# Editing a nanobody against PqqD

The surface this nanobody covers is made of helices, a short stretch of strand and the loops beside them, and it mixes oily, aromatic and acidic side chains. It belongs to coenzyme PQQ synthesis protein D (PqqD) from Pseudonocardiaceae, though the sequence shown may be just one domain of the protein.

Target sequence: MTLRPRTQVSMTRAEDGMVVLDERTGRYWQLNSTAAYVLERLTAGDTADQIAERIAASAGVDVADVRSDVDVFVGHLRSADLIAG

Starting nanobody: QVQLQESGGGLVQPGGSLRLSCAASGFSDIIVRGRWYRQAPGEEREFVAFISLDGGTTNYADSVKGRFTISRDNGKNTLYLQMNSLKPEDTAVYFCVARLPFQPLSWGQGTQVTVSS

Co-folded model of the target and the binder:
């Protein structure tokens, strides 16, 4: 899926992850390096399956659990009104 | 850096109640699966309670069924343990144990619960 951040949202890389700022409200979120990677790859059009396979191999976590984590993460972004759709 | 921050422990009389909280910091720190474990002096850690992501599945150790309730507030990335009808046997350090997105299981530092008259 191609993830589309809302226009008022800015994303700034930091040493150990990313800060996502909603410029309309001033709220911000700190993402760890793995979550930042997931957000960037989804924005670039990678599939959740591809992302899950790469992370599972690297982190020693079952791929099905990581795949579910991607869905949870995207759902949270949507609930926070950070992405379109 | 993932942190599980436990709170709500303390000293309580037998028959009393406490509510433990475990907060995960940051947006990406959503508690996917939540558990409480406890460790009494001189004993190994034992399972207390489990809750699934959507809260639809919960499990409890037999020793706490009917007295403890695990719950979650995903808007706050927080896991709760409501402990009622407390007994001296419940005295222990209680640990929040959670699986955070994209990570293996993580353990909190623990909070002391003491049930004594």

Every structure and effect described here is computed, and none is measured. Residues are numbered sequentially along each chain, not by an antibody scheme. All edits are in the binder, and each mutant is built on and compared with the best design so far, called the current lead.

At the start, the binder's CDR1 loop sets Phe27 against the target's Trp29, Leu31, Phe73, His76, Leu77 and Ala80. From the binder's CDR3, Phe102 nestles among helical side chains, while Arg99 reaches the target's Asp65 and Asp69.

## 1. What does Val32Ala do in CDR1?

The mutant underperforms in silico and is dropped. The binder's Val32 only grazes the target's Asp69, yet with alanine there the model finds no convincing placement for the binder. So faint a contact hardly explains the loss. The branched side chain may help support the loop.

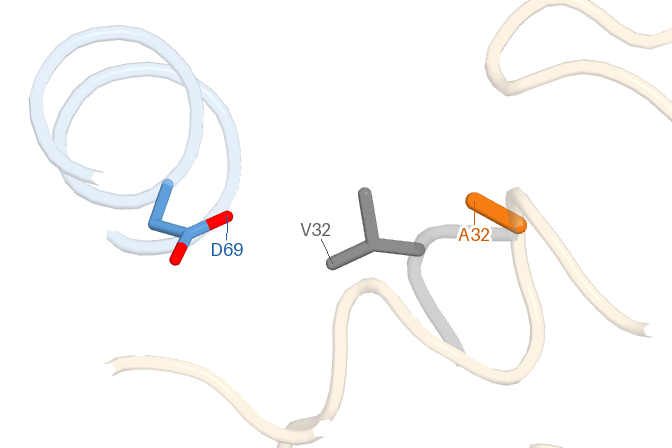
Val32Ala laid onto the earlier pose near the target's Asp69, with the old side chain gray, the new one orange and the target blue. In every panel, a dashed line is a polar contact in that particular model; the text counts only contacts that most of the models share.

## 2. How does CDR3 take Pro101Ile with Phe102Gly?

The modelled interaction gets weaker, so the starting design stays. The binder's Pro101 rests on the target's Asp69. Its neighbour Phe102 lies among the target's Thr34, Ala35, Val38, Ile55, Val66, Val70 and Phe73, and hydrogen-bonds through its backbone to Asp69. The mutant has no reliable pose. Glycine would leave that largely oily pocket empty, a likely cost, although the two edits cannot be separated.

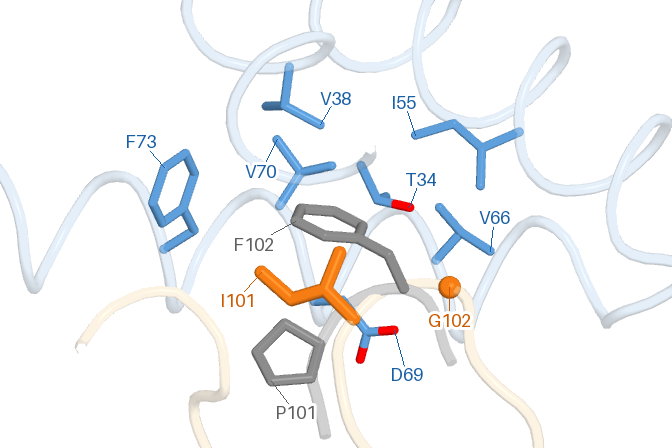
Phe102Gly and Pro101Ile, with target residues including Val38, Ile55, Asp69 and Phe73.

## 3. What about Leu100Tyr and Phe102Val, also in CDR3?

This pair is predicted to be very harmful and is discarded. The binder's Leu100 scarcely meets the target's Asp69, whereas Phe102 is surrounded by target side chains. Valine is hydrophobic but probably too short to replace the ring, and the new tyrosine may add trouble of its own. No dependable pose emerges.

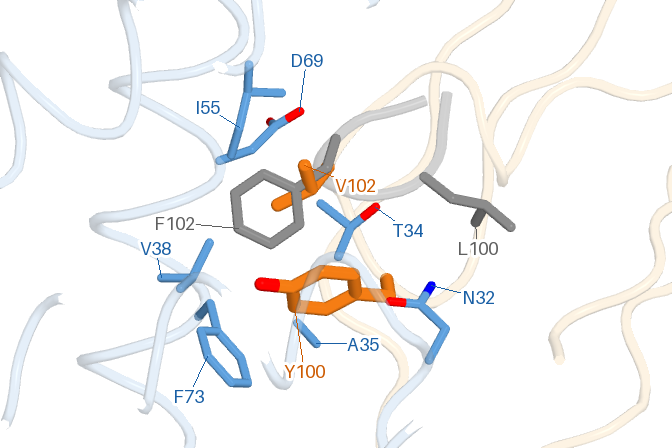
Phe102Val and Leu100Tyr, with target residues including Ala35, Val38, Asp69 and Phe73.

## 4. What follows from Phe27Ser in CDR1 with Arg99Tyr and Gln103Met in CDR3?

The mutant underperforms badly in silico, leaving the current lead in place. Serine removes the ring that covers the target's Trp29 and Leu31, and tyrosine removes the charge that pairs with the target's Asp69. The binder's Gln103 only brushes the target's Asn32 and Val61. Either of the first two losses could explain why the model cannot place this binder with confidence.

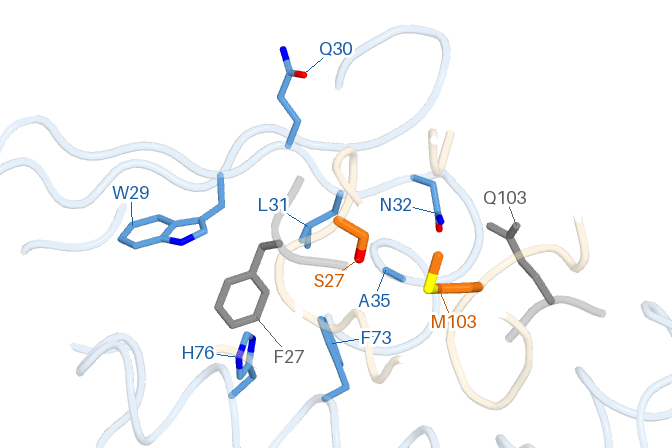
Phe27Ser and Gln103Met laid onto the earlier pose, with target residues including Trp29, Leu31, Asn32 and His76.

## 5. How does Pro101Leu fare alone in CDR3?

The modelled interaction gets stronger, and this mutant becomes the current lead. Proline packs only against the target's Asp69, while leucine keeps that contact and extends to Val72 and Phe73. The binder's Phe27 gives up its own contact with the target's Phe73. A longer aliphatic side chain seems to suit this oily face of the helix.

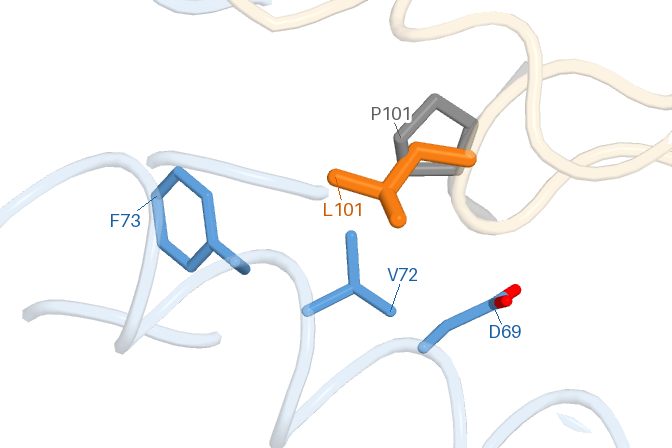
Pro101Leu beside the target's Asp69, Val72 and Phe73.

## 6. What happens with Ser28Thr and Asp29Met in CDR1, plus Leu101Tyr in CDR3?

Together they are predicted to be very harmful, and none is kept. In the current lead, the binder's Ser28 and Asp29 both hydrogen-bond to the target's Asn32, and those bonds vanish. Tyrosine at 101 keeps only the target's Phe73 from leucine's contacts, and the binder's Phe27 leaves the target's Trp29 and Leu31. The tyrosine may be too bulky, but the blame cannot be assigned to one edit.

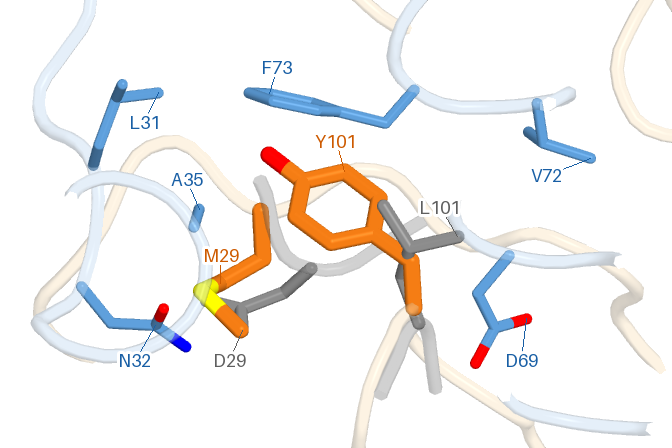
Leu101Tyr and Asp29Met, with target residues including Asn32, Asp69, Val72 and Phe73.

## 7. How do Ile30Pro, Leu53Arg and Leu101Gly, one in each CDR, work together?

The modelled interaction gets much weaker, and the current lead stands. All three original side chains touch the target's Val72, and the binder's Ile30 also meets the target's His76. The edits constrain the CDR1 backbone, put a charge beside an oily spot and remove a CDR3 side chain. Losing this shared hydrophobic cover may be why no trustworthy pose remains.

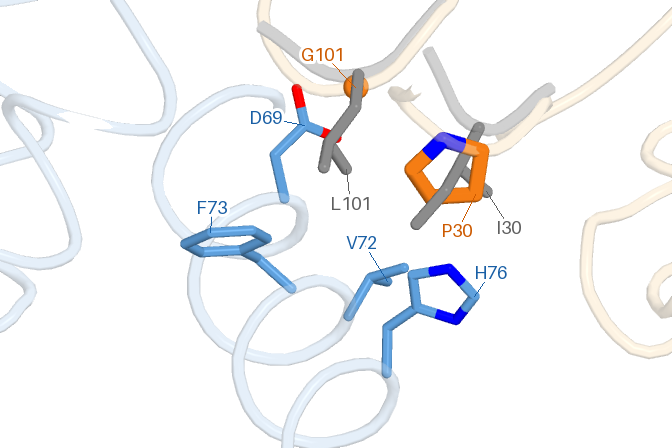
Leu101Gly and Ile30Pro laid onto the earlier pose, with the target's Asp69, Val72, Phe73 and His76.

## 8. What do Ser28Thr and Val32Ile in CDR1 do alongside Leu53Tyr in CDR2?

The mutant outperforms the current lead in silico, and all three edits are carried forward. The binder's Thr28 keeps serine's hydrogen bonds to the target's Asn32 and its packing on Leu31, and adds Ala35. The binder's Ile32 now packs against the target's Asp69 and Val72. Its Tyr53 stays on the target's Val72 and gains a hydrogen bond to His76.

The binder's Phe27 loses its contact with the target's Ala80 and a backbone hydrogen bond to His76. Each edit adds something plausible, so the credit is shared.

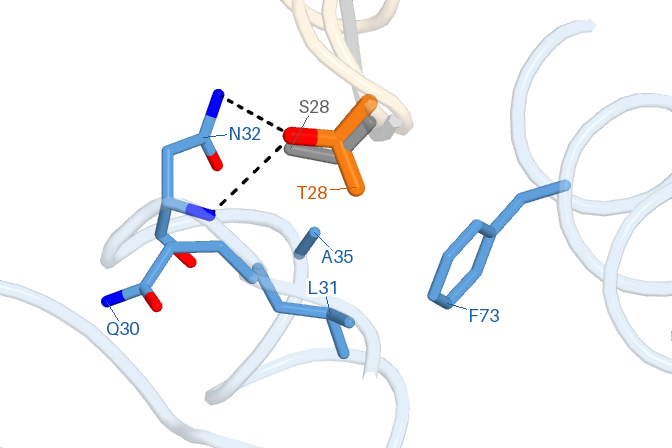
Ser28Thr, with target residues including Leu31, Asn32 and Ala35.

## 9. What comes of Asp29Gln in CDR1 with Arg99Met in CDR3?

The pair underperforms by a wide margin in silico and is set aside. Methionine is long like arginine but uncharged, so the salt bridge to the target's Asp69 disappears. Neither new side chain holds a steady contact. The binder shifts, and its Phe27 trades the target's Trp29, Leu31 and His76 for Tyr28. The lost charge is the likelier cause, since the binder's Asp29 only skims the target's Asn32 in the current lead.

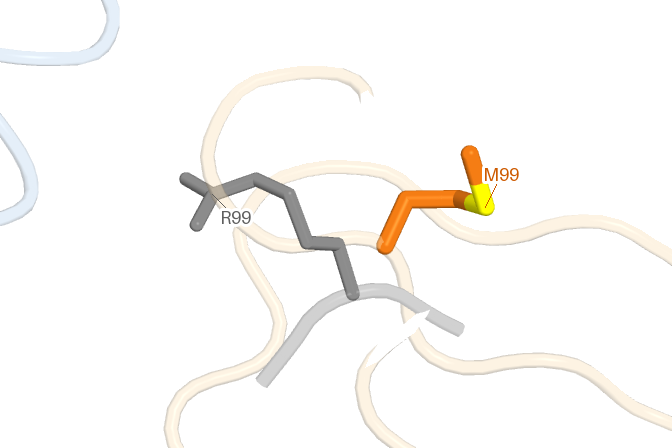
Arg99Met, with the old binder laid onto the new pose and no target residue close enough to draw.

## 10. And Ile32Thr in CDR1 with Arg99Tyr in CDR3?

The modelled interaction gets far weaker, so neither edit survives. The binder's Tyr99 finds no stable partner, and the pose moves. The binder's Thr32 hydrogen-bonds to the target's Asp69 and its Arg33 forms a salt bridge there, but its Phe27 and Thr28 both come off the target's Leu31. New contacts in a displaced pose apparently do not repay the ones lost.

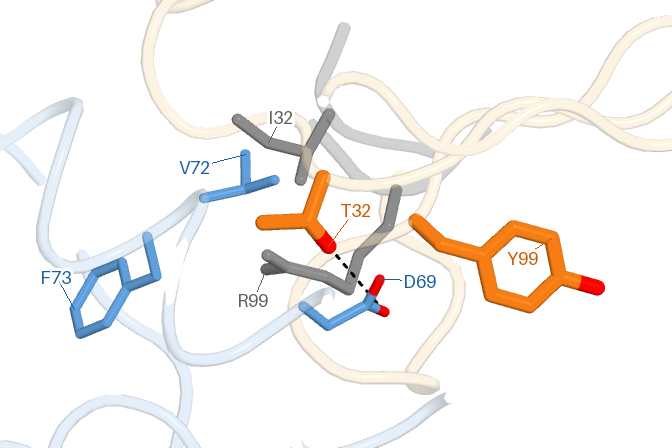
Ile32Thr and Arg99Tyr, with the old binder laid onto the new pose and the target's Asp69, Val72 and Phe73.

## 11. How do Phe27His, Tyr53His and Leu101Glu, spread over the three CDRs, turn out?

They are predicted to be severely harmful, and the current lead is unchanged. Histidines replace larger, oilier rings that lie against the target's Trp29, Leu31 and Val72. Glutamate brings a negative charge to a position next to the target's Asp69. Repulsion and poorer packing could both contribute, and the model settles on no credible pose.

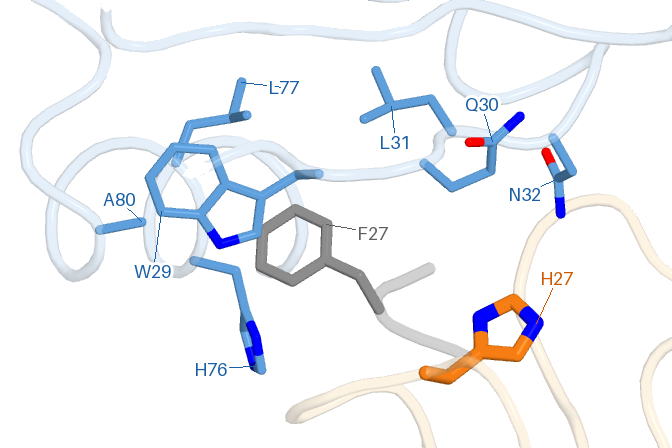
Phe27His laid onto the earlier pose, with target residues including Trp29, Leu31, His76 and Leu77.

## 12. What is the effect of Thr28Ile in CDR1 with Tyr53Glu in CDR2?

This mutant underperforms in silico and is not kept. The binder's Ile28 packs against the target's Ala35 and Phe73, but it has no hydroxyl, and the hydrogen bonds to Asn32 are gone. The binder's Glu53 hardly reaches the target's Val72 and lacks tyrosine's bond to His76. The binder's Phe27 regains a backbone bond to that histidine, which seems too little compensation.

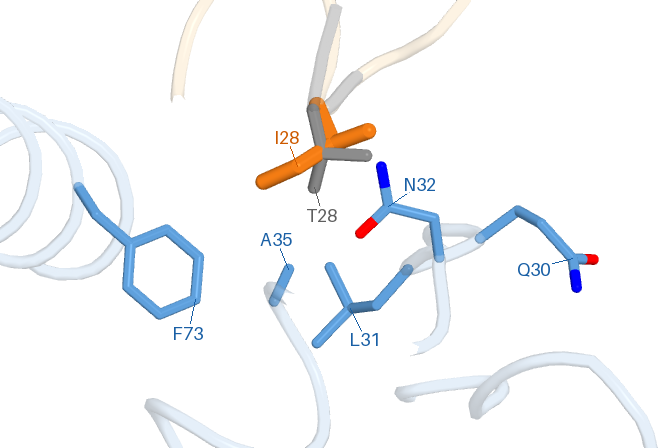
Thr28Ile, with target residues including Leu31, Asn32, Ala35 and Phe73.

## 13. What does Arg99Gly do by itself in CDR3?

The modelled interaction gets much weaker, and the arginine stays. Glycine loses both the packing on the target's Asp65 and the salt bridge to Asp69. The binder's Arg33 takes up those same contacts without rescuing the mutant. This single edit suggests that a positive charge delivered from position 99 matters, though glycine may also loosen the loop.

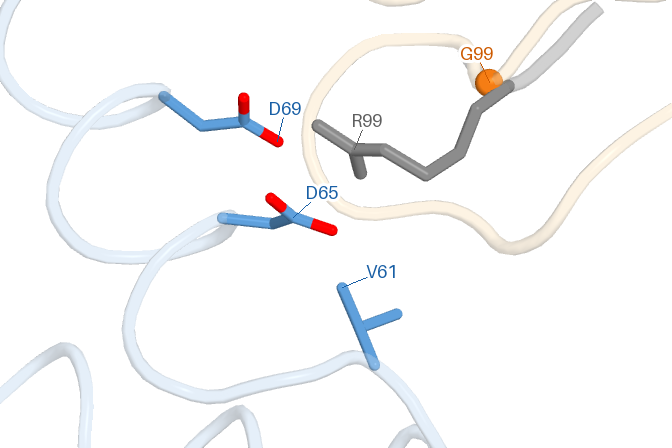
Arg99Gly near the target's Val61, Asp65 and Asp69.

## 14. Where do Asp29Asn in CDR1 and Gly56Ser in CDR2 take the design?

The pair is predicted to be helpful, and the mutant becomes the current lead. The contacts do not explain the gain. The binder's residue 29 only grazes the target's Asn32 before and after, and its residue 56 has no lasting contact either way. Removing a negative charge or steadying a loop might help, but both ideas are conjecture.

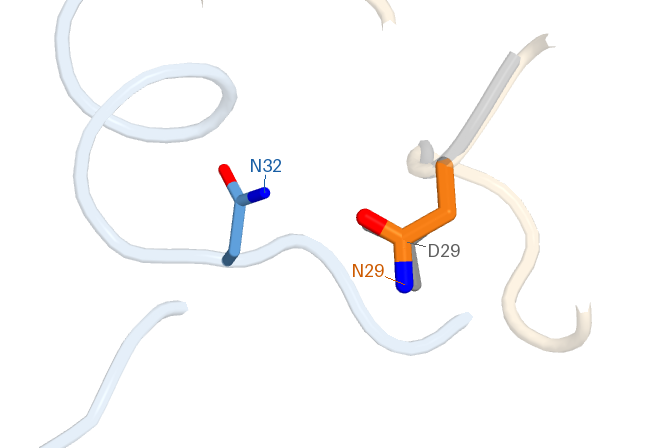
Asp29Asn beside the target's Asn32.

## 15. What changes with Ile32Thr in CDR1 and Pro104Gly in CDR3?

The mutant falls well short, underperforming heavily in silico, and is dropped. Threonine loses isoleucine's packing on the target's Val72 and only brushes Asp69. Glycine gives up proline's light touch on the target's Ala59, Gly60 and Val61, and may make CDR3 floppier. A new salt bridge from the binder's Arg99 to the target's Asp65 does not offset these changes.

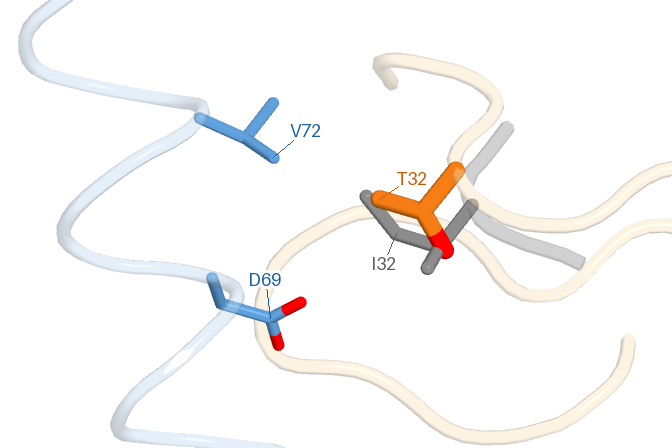
Ile32Thr beside the target's Asp69 and Val72.

## 16. What if Thr28Ser and Asn29Asp restore two original CDR1 residues?

The modelled interaction gets weaker, so the current lead keeps both residues. Serine preserves the hydrogen bonds to the target's Asn32 but loses the contact with Ala35, while the binder's residue 29 remains marginal. Threonine's methyl group, the neutral asparagine or both may be useful.

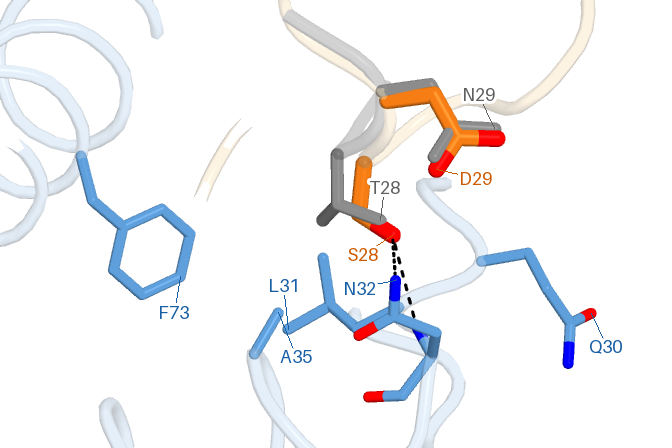
Thr28Ser and Asn29Asp, with target residues including Leu31, Asn32 and Ala35.

## 17. How do Phe27Leu and Ile30Trp in CDR1 combine with Leu100Val in CDR3?

The combination is predicted to be very harmful and is discarded. The binder's Leu27 leaves the patch that phenylalanine covers, and its Trp30 moves from the target's His76 onto Trp29 and Leu31. The binder's Val100 makes no consistent contact. In this shifted pose, the binder's Thr28 loses a hydrogen bond to the target's Asn32, and its Ile32 comes off Val72. Relocating the aromatic ring may pull CDR1 out of register.

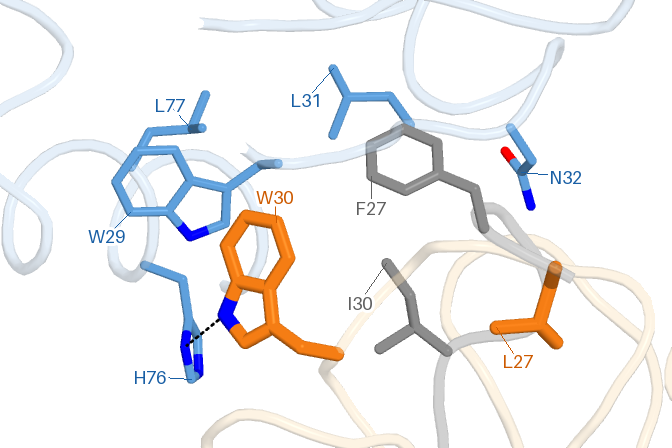
Phe27Leu and Ile30Trp, with the old binder laid onto the new pose and target residues including Trp29, Leu31 and His76.

## 18. How does Leu101Phe fare alone in CDR3?

It underperforms sharply in silico, and leucine stays. Leucine fits against the target's Asp69, Val72 and Phe73, but with phenylalanine the model cannot place the binder reliably. Both are hydrophobic, so shape is the probable difference. A broad, rigid ring may not fit here, which agrees with the earlier mutant carrying tyrosine.

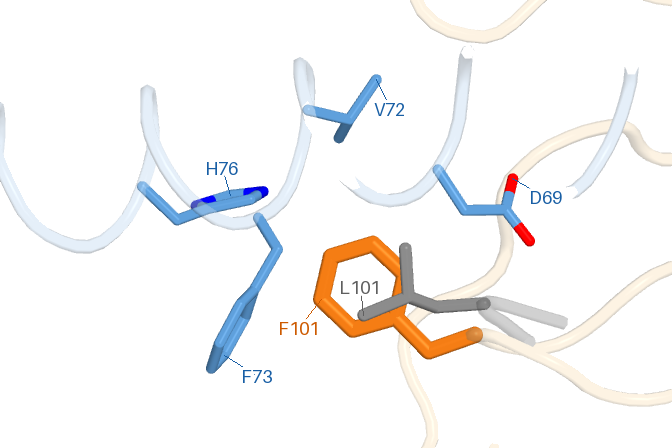
Leu101Phe, with the target's Asp69, Val72, Phe73 and His76.

## What this target wants from a binder

The best design overall is mutant 14, which carries Ser28Thr, Asp29Asn, Val32Ile, Leu53Tyr, Gly56Ser and Pro101Leu. It far outperforms the starting design in silico, and its interface is predicted with confidence.

Final nanobody: QVQLQESGGGLVQPGGSLRLSCAASGFTNIIIRGRWYRQAPGEEREFVAFISYDGSTTNYADSVKGRFTISRDNGKNTLYLQMNSLKPEDTAVYFCVARLLFQPLSWGQGTQVTVSS

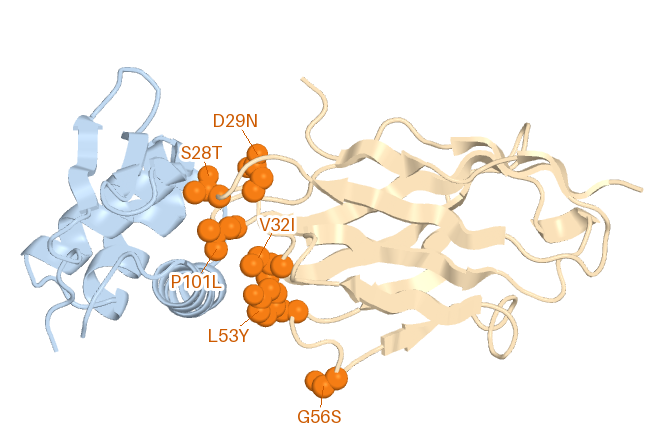
The whole final complex, with the target pale blue, the binder pale orange and the side chains that differ from the start as orange spheres.

The predictions favor two aromatic anchors on the binder. Phe102 fills the pocket lined by the target's Thr34, Ala35, Val38, Val66, Val70 and Phe73, while Phe27 covers the target's Trp29, Leu31, His76 and Leu77. Every mutant replacing either one does worse, though neither is edited alone.

Around the target's Val72 and His76, they favor medium-sized aliphatic side chains at binder positions 30, 32 and 101, together with Tyr53, which offers both packing and a hydrogen bond. The target's acidic Asp65 and Asp69 are best met by arginine, with the binder's Arg99 pairing with Asp69 and its Arg33 with Asp65. At binder position 28, threonine supplies a hydroxyl for the target's Asn32 and a methyl group near Ala35. The binder's Asn29 and Ser56 are favored as a pair, for no clear structural reason.

The clearest things to avoid, each predicted to be harmful on its own, are glycine at binder position 99, phenylalanine at 101 and alanine at 32. The combined edits also caution against other uncharged residues at 99, smaller anchors at 27 and 102, and charged or small polar replacements for the side chains covering the target's Val72.